# Shaping a minibinder against a polysaccharide pyruvyl transferase domain

The target is a polysaccharide pyruvyl transferase domain-containing protein found in metagenomes, and this sequence may represent just one of its domains.

Target sequence: MDGLLESRGLDPRGSYVAFILRPWPGFEDKLAVFAAAADDAYNRHGLTPVFFPIERQLDVEAGRKAAALVTVPHHILESTGSSAHTIGMLSRMRVVVSMRLHGLVFAAGQGVPLVGVVYDQKVSSFLSYIGQDLFTQLESLTEEGLKAQLDAACARMSDQEFLAGGVERLRLAEEENSKAAARLLEP

The site is largely helical, spanning target residues S83 to S91, L101 to Q110 and L170 to L185, with loops nearby that carry R22, E55 and R100. The binder has 67 residues and three helices, with an acidic loop after the second.

Starting binder: QLSVNALLIAIEIRGGFDPETGAFPPRFQRILDAFFDRFLDDDDDDDDDLSEEDQAELREAWRIILQ

Co-folded model of the target and the binder:
């Protein structure tokens, strides 16, 4: 994984926050909000912003729009490689801020603190299901609100009991899903 | 109704991901790759209407995960 980070211009010893953004009605009204949160993560938490694509072209474009307003050092990824490399790249983030459900799913499985930005109730439903509580609606997102959620997520980076508990909740949810799948596959 | 999202969670949790190499064992890697672009880029993941071919593929993927 260090070589993959280096190939994308990231120092493997760096501390990063991922911003996983997508186009959506009302998203462009929040570009300054995301940019202010990215600047704040760098200035107050020592986290270099990484605009991180899941749906390659859509998310790269959304990230570029927000990054145009960022004033601190940051990265805009155009690709994370294979599906497994995407998970591996997320495992190297200290915090993940995501509009994308799959960004949150993959980061949760890697024990990374999460901040959800909810454009669709699937995102909040997943987070609530695994007992994660840092999320807010895109329509009501503010600089103060997002910065406060980043503060809470950053406090979790050093909270080993919380992080282990979060991974365990996801593991339990997975176990119940697998039991249900096994029943559906029975003749 | 078998779920693609539940499958992705199962692969991440049970699939033996190695964060040092960024790899799964080959059988899980193939499953993840088969579903990655089709369901991460597909805006119709809101519906339960998978094609018969996609449903068969999903059933086979789940059988492999549950071994």
């Amino acid at each position: 994984m260090d070589g993959l980070l280096e190939s994308r211009g990231l120092d493997p010893r760096g501390s990063y926050v991922a911003f996983i953004l997508r186009p959506w009605p009302g998203f462009e009204d929040k570009l300054a909000v995301f940019a202010a949160a990215a600047d704040d993560a760098y200035n107050r938490h020592g986290l270099t912003p990484v605009f991180f694509p899941i749906e390659r072209q859509l998310d790269v474009e959304a990230g570029r729009k927000a990054a145009a307003l960022v004033t601190v050092p940051h990265h805009i990824l155009e690709s994370t490689g294979s599906s497994a490399h995407t998970i591996g790249m997320l495992s190297r983030m200290r915090v993940v801020v995501s509009m994308r459900l799959h960004g949150l799913v993959f980061a949760a499985g890697q024990g990374v603190p999460l901040v959800g930005v909810v454009y669709d109730q699937k995102v909040s439903s997943f987070l609530s299901y695994i007992g994660q509580d840092l999320f807010t609606q895109l329509e009501s997102l503010t600089e103060e609100g997002l910065k406060a959620q980043l503060d809470a997520a950053c406090a979790r980076m050093s909270d080993q009991e919380f992080l282990a508990g979060g991974v365990e909740r996801l593991r339990l949810a997975e176990e119940e899903n697998s039991k249900a799948a096994a029943r559906l596959l029975e003749p | 109704q078998l779920s693609v999202n539940a499958l992705l969670i199962a692969i991440e949790i049970r699939g033996g991901f190695d964060p040092e190499t960024g790899a799964f064992p080959p059988r899980f890697q193939r499953i993840l790759d088969a579903f990655f672009d089709r369901f991460l880029d597909d805006d119709d993941d809101d519906d339960d209407d998978l094609s018969e071919e996609d449903q068969a593929e999903l059933r086979e993927a789940w059988r492999i995960i549950l071994q």

The structures are computed, and each change in binding reflects how a model judges the interface rather than a measurement. Every design adds binder mutations to the baseline, the best design so far.

## The N-terminus and helix 1

The first design combines L2F, E12S and D43E, and predicted affinity falls. F2 adds packing on target L185, while the longer E43 forms salt bridges with target R22 and R100. However, S12 gives up the glutamate's packing on target F106 and G109 and its hydrogen bond to Q110, which may outweigh those gains.

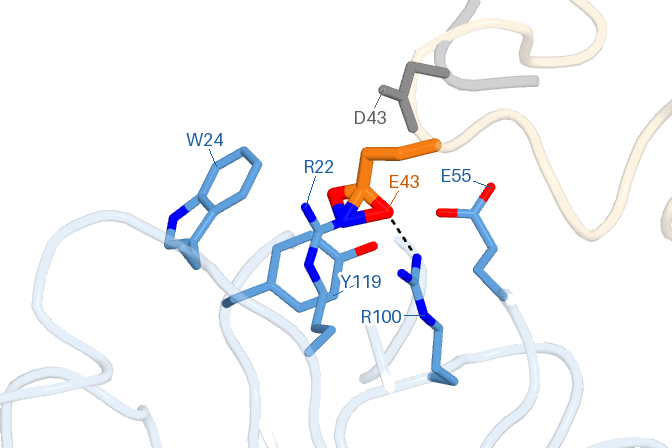
D43E near target R22, R100 and Y119, with the old side chain gray, the new one orange and target residues blue. These views use one predicted model apiece and draw its polar contacts as dashes; a bond that most other predictions lack is treated as absent in the text.

Q1I, E12I, D41R and L66I together rank far worse. R41 removes a like-charge pairing with target E55 but creates another with target R56. I12 cannot hydrogen bond to target Q110, and I66, in helix 3, loses target S178 and A181.

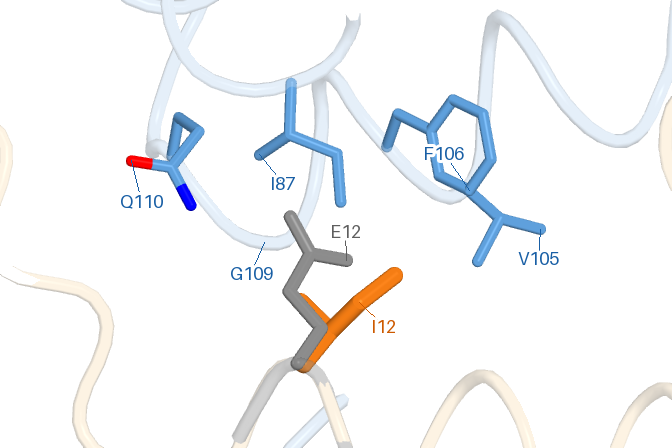
E12I beside target V105, F106, G109 and Q110.

A design with E12D, I13M, F17K and E20L is predicted to be strongly deleterious. The model cannot place it reliably, so its contacts are unknown. One plausible cost is putting a charge where F17 packs against target A84, I87 and G88.

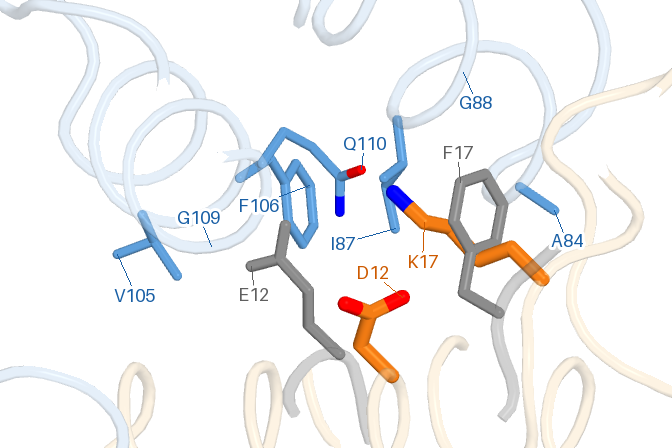
E12D and F17K laid onto the baseline pose near target A84, I87, F106 and Q110.

## Helix 2 and its flanking loops

With I13T, E20K, F36Y and A56E, predicted affinity drops sharply and the binding mode is uncertain. Threonine offers less nonpolar surface than I13 presents to target L170, and tyrosine adds a hydroxyl to the ring beside target S83. Either could contribute.

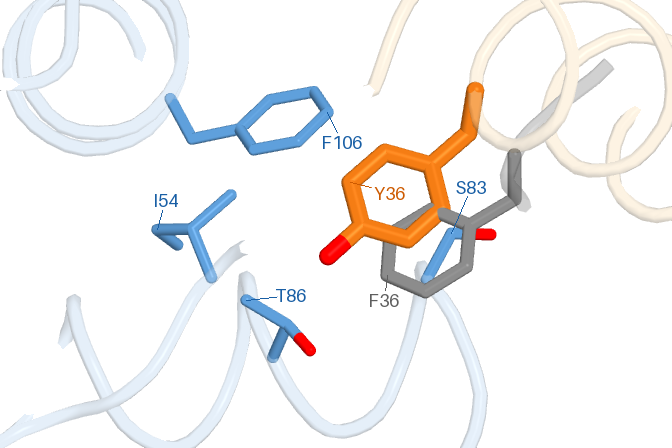
F36Y near target S83, T86 and F106.

Combining E12D, I31T, L32Y and A34V is expected to reduce affinity. D12 keeps the hydrogen bond to target Q110, but Y32 only grazes target S83, where leucine packs. Binder positions 31 and 34 make no lasting target contact, so any effect there is probably indirect.

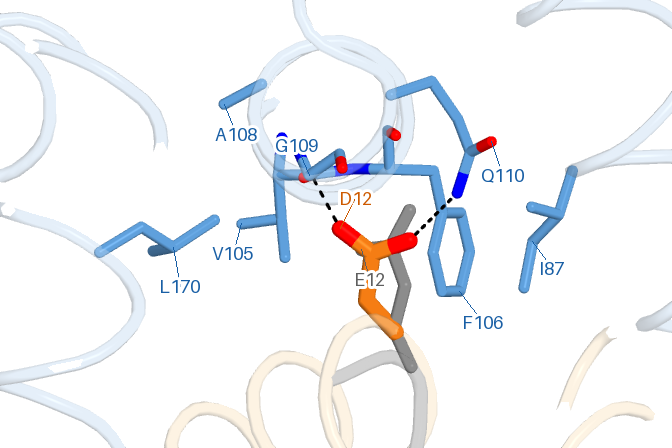
E12D beside target F106, G109 and Q110.

G22F, L40F, D41N and L66G are predicted to be highly damaging as a set, and no dependable complex emerges. Glycine removes the side chain that L66 lays against target S178, A181 and A182, and may also destabilize helix 3.

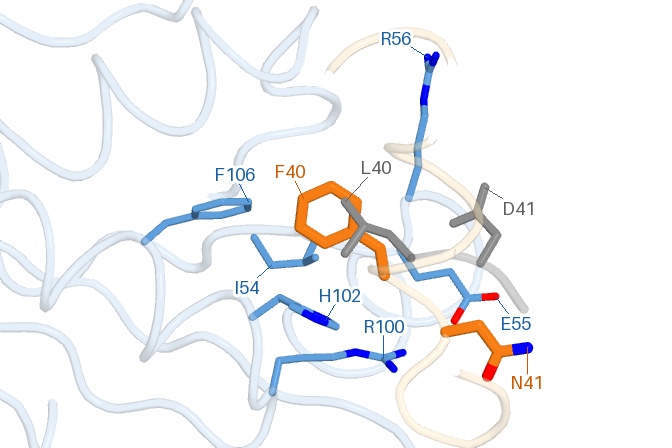
L40F and D41N near target I54, E55 and H102.

The design carrying Q1R, L2F, G22A and F36W ranks better. The larger ring of W36 keeps target S83 and also reaches T86 and F106. A22 packs on target M1 and H85, which glycine scarcely touches, and F2 extends to target L185, while R1 stays peripheral. Fuller packing probably explains the gain, though no single mutation can claim it. All four enter the baseline.

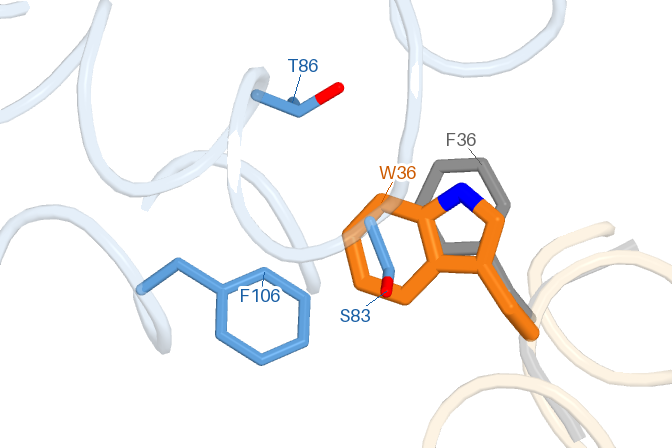
F36W against target S83, T86 and F106.

## Helix 1 and the acidic loop

I9V, E20Q and D43M are predicted to be neutral together, so the baseline stands. The shorter V9 loses target V105, and Q20 preserves the backbone hydrogen bond to target M1. M43 trades a salt bridge with target R22 for packing on target W24, suggesting that this charge pair is replaceable.

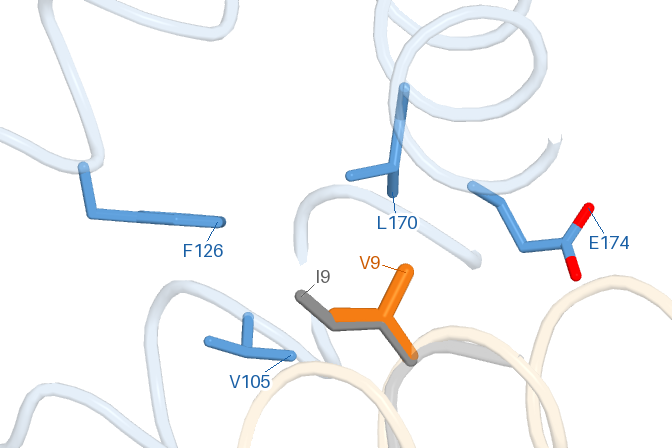
I9V near target V105, L170 and E174.

Predicted affinity falls steeply with F2W, A10P, D41P and R63Y, and the binder's position is unresolved. Proline lacks the backbone NH that a helix needs, so P10 may distort helix 1 where it faces target E174.

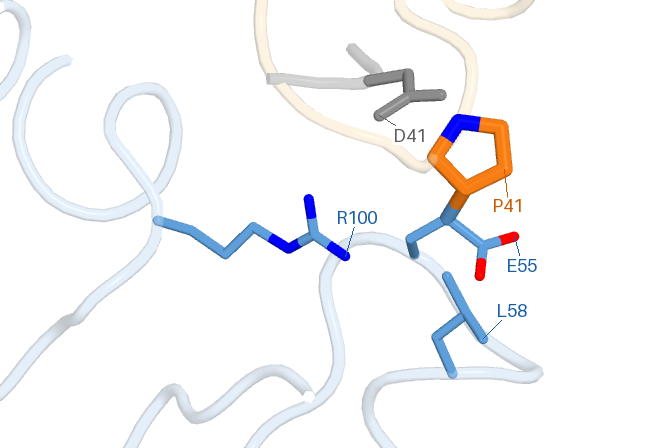
D41P near target E55, L58 and R100.

A10L, E12K and D37N likewise rank far worse, without a trustworthy pose. Leucine may crowd the spot where A10 meets target E174, while lysine reverses the charge beside target F106 and Q110.

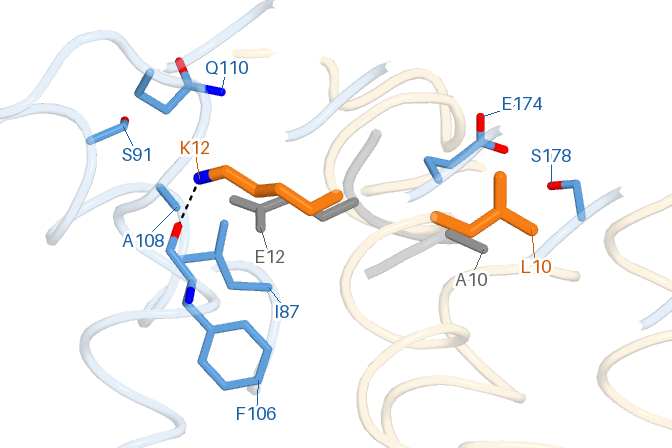
E12K and A10L near target F106, Q110 and E174.

Introducing F2L, E12Y, I13V and F28Y is predicted to be deleterious. Y12 packs broadly, reaching target I87, V105 and L170, and V13 keeps the isoleucine's partners. L2 loses target L185, as does a hydrogen bond from binder R59. Extra contacts at one position evidently do not guarantee a better ranking.

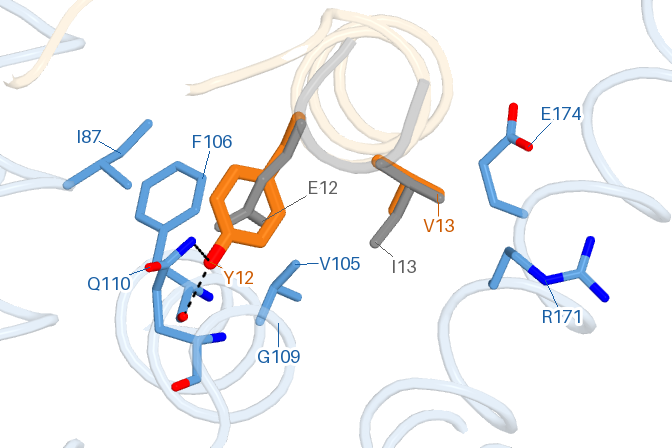
E12Y and I13V near target F106, Q110, R171 and E174.

## The loops and the surface around target S83

P19W, E20V and D33H are expected to reduce affinity greatly, and the model settles on no clear placement. Tryptophan replaces a loop-stiffening proline with a bulky ring, and histidine may not reproduce the hydrogen bond from D33 to target S83.

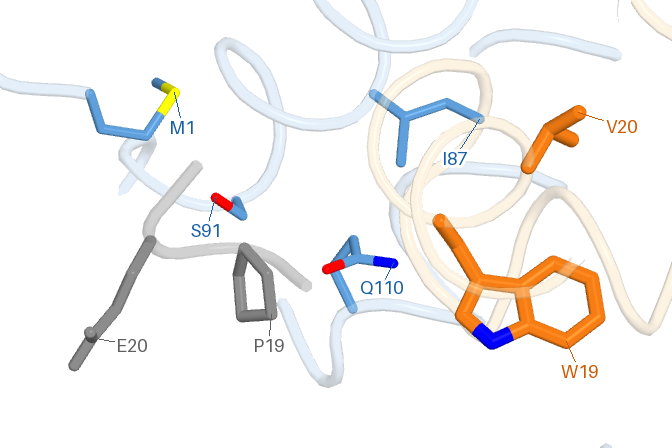
P19W and E20V laid onto the baseline pose near target M1, S91 and Q110.

The combination of L8V, F17Y, L32S and R59V ranks worse. Y17 hydrogen bonds to the target backbone at A84 and G88 but loses packing on G88 and Q110. S32 similarly swaps packing for a hydrogen bond at target S83. V59, in helix 3, forfeits the arginine's hydrogen bonds to the backbone of target L184 and L185. The new polar contacts apparently fail to repay these losses.

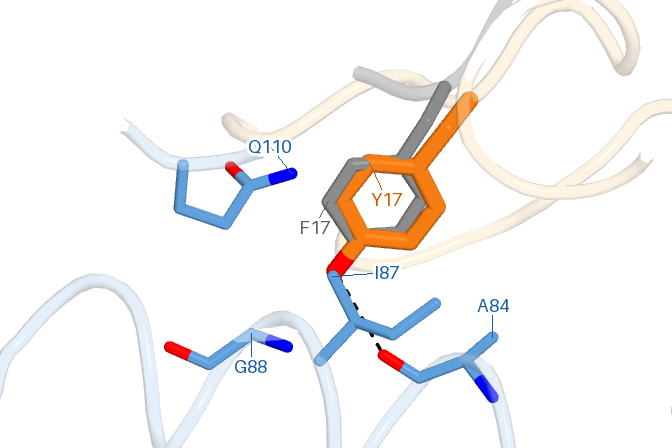
F17Y beside target A84, I87, G88 and Q110.

E12P, L32Y and W36F bring a large fall in predicted affinity. P12 hardly meets the target, and helix 1 also loses the contacts of N5 with target H102 and I9 with target L170, consistent with a disturbed helix. Y32 still packs on target S83, but the smaller F36 no longer reaches target T86.

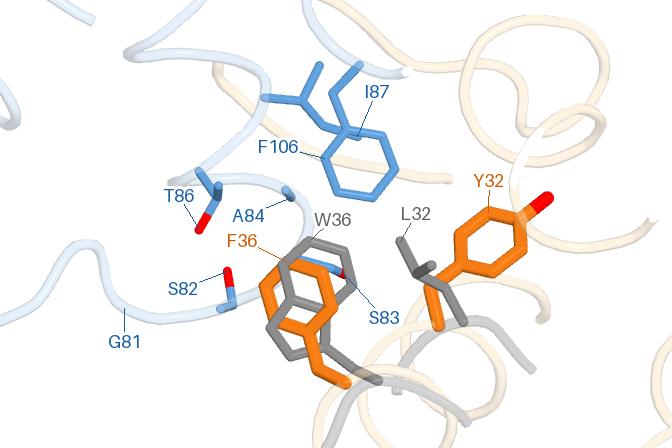
W36F and L32Y near target S83, T86 and F106.

F2L, A23L, D33I and L40R are predicted to be damaging. L2 again loses target L185, and nonpolar I33 cannot hydrogen bond to target S83. R40 merely brushes target H102, where leucine packs, and L23 gains no real contact.

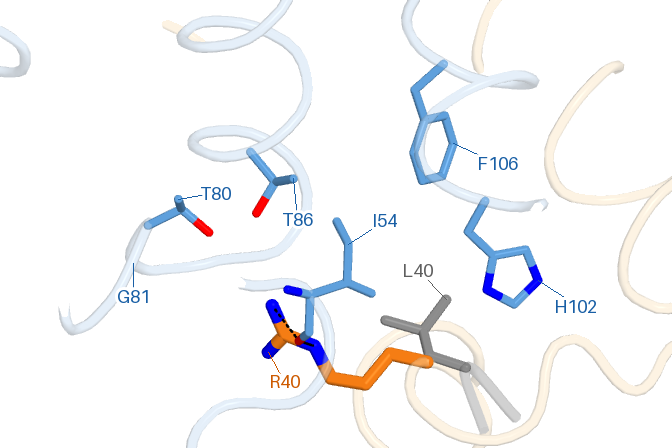
L40R near target I54, T86 and H102.

## Helix 1 around target V105 and E174

Adding E12S, D43E and I64E is expected to enhance affinity. S12 loses target G109 and Q110 but hydrogen bonds to the backbone of target V105 and packs on V105 and F106. Binder L8 gains target H102 and I9 gains target F126, suggesting that the small serine lets helix 1 reseat. E43 keeps the salt bridge with target R22, and E64 has no steady target contact.

All three enter the baseline. E12S and D43E also appear in the first design, which ranks worse, so the accompanying mutations seem to matter.

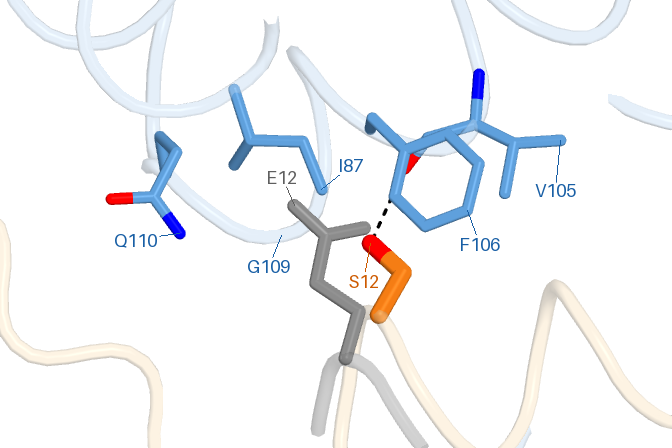
E12S beside target V105, F106, G109 and Q110.

With A6S, I13V, E20N and D33M, the design ranks far worse. S6 adds a hydrogen bond to target N177, N20 makes a backbone one with target M1, and V13 retains target L170 and E174. Target S83, however, loses its hydrogen bonds to binder positions 29 and 33. That may contribute, but the contacts do not fully explain so large a drop.

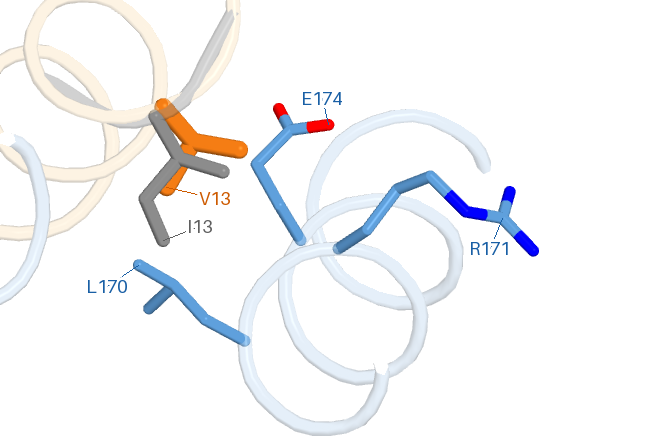
I13V near target L170, R171 and E174.

## The assembled interface

The best design carries Q1R, L2F, E12S, G22A, F36W, D43E and I64E. It ranks far better than the start, and its interface is predicted with confidence.

Best binder: RFSVNALLIAISIRGGFDPETAAFPPRFQRILDAFWDRFLDDEDDDDDDLSEEDQAELREAWREILQ

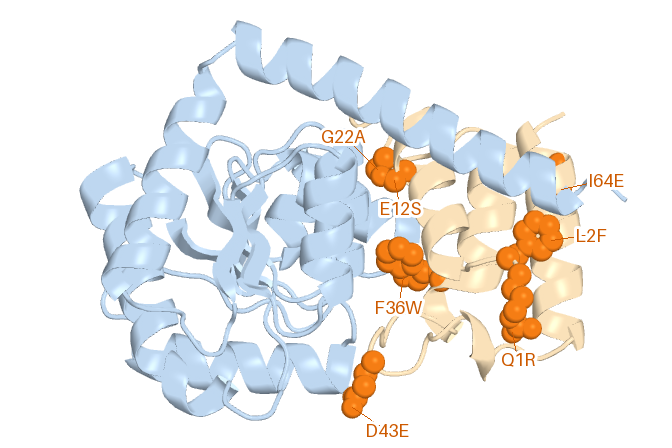
The whole complex, with the target pale blue, the binder pale orange and side chains that differ from the start as orange spheres.

## What the target wants

Because every design changes several residues, these preferences are inferences. The predictions favor nonpolar packing from binder L8, I9 and I13 along target F106, V105 and L170, with a small serine at binder position 12 in this setting. They favor aromatic rings at binder F17 against target I87, W36 against target T86 and F106, and F2 and W62 against target L185, with L66 packing on target A182.

Polar groups complete the modelled interface. Binder Q29 and D33 hydrogen bond to target S83, N5 to target H102 and R59 to the backbone of target L184, while binder R14 pairs with target E174. The binder's acidic D42, E43 and D45 complement the target's basic R22, R100 and K122, although position 43 appears adaptable.

The predictions argue against proline in helix 1, lysine at binder positions 12 or 17, shrinking I13, W36 or L66, and replacing L32 or D33 beside target S83. They favor snug packing with existing polar partners preserved over simply adding contacts.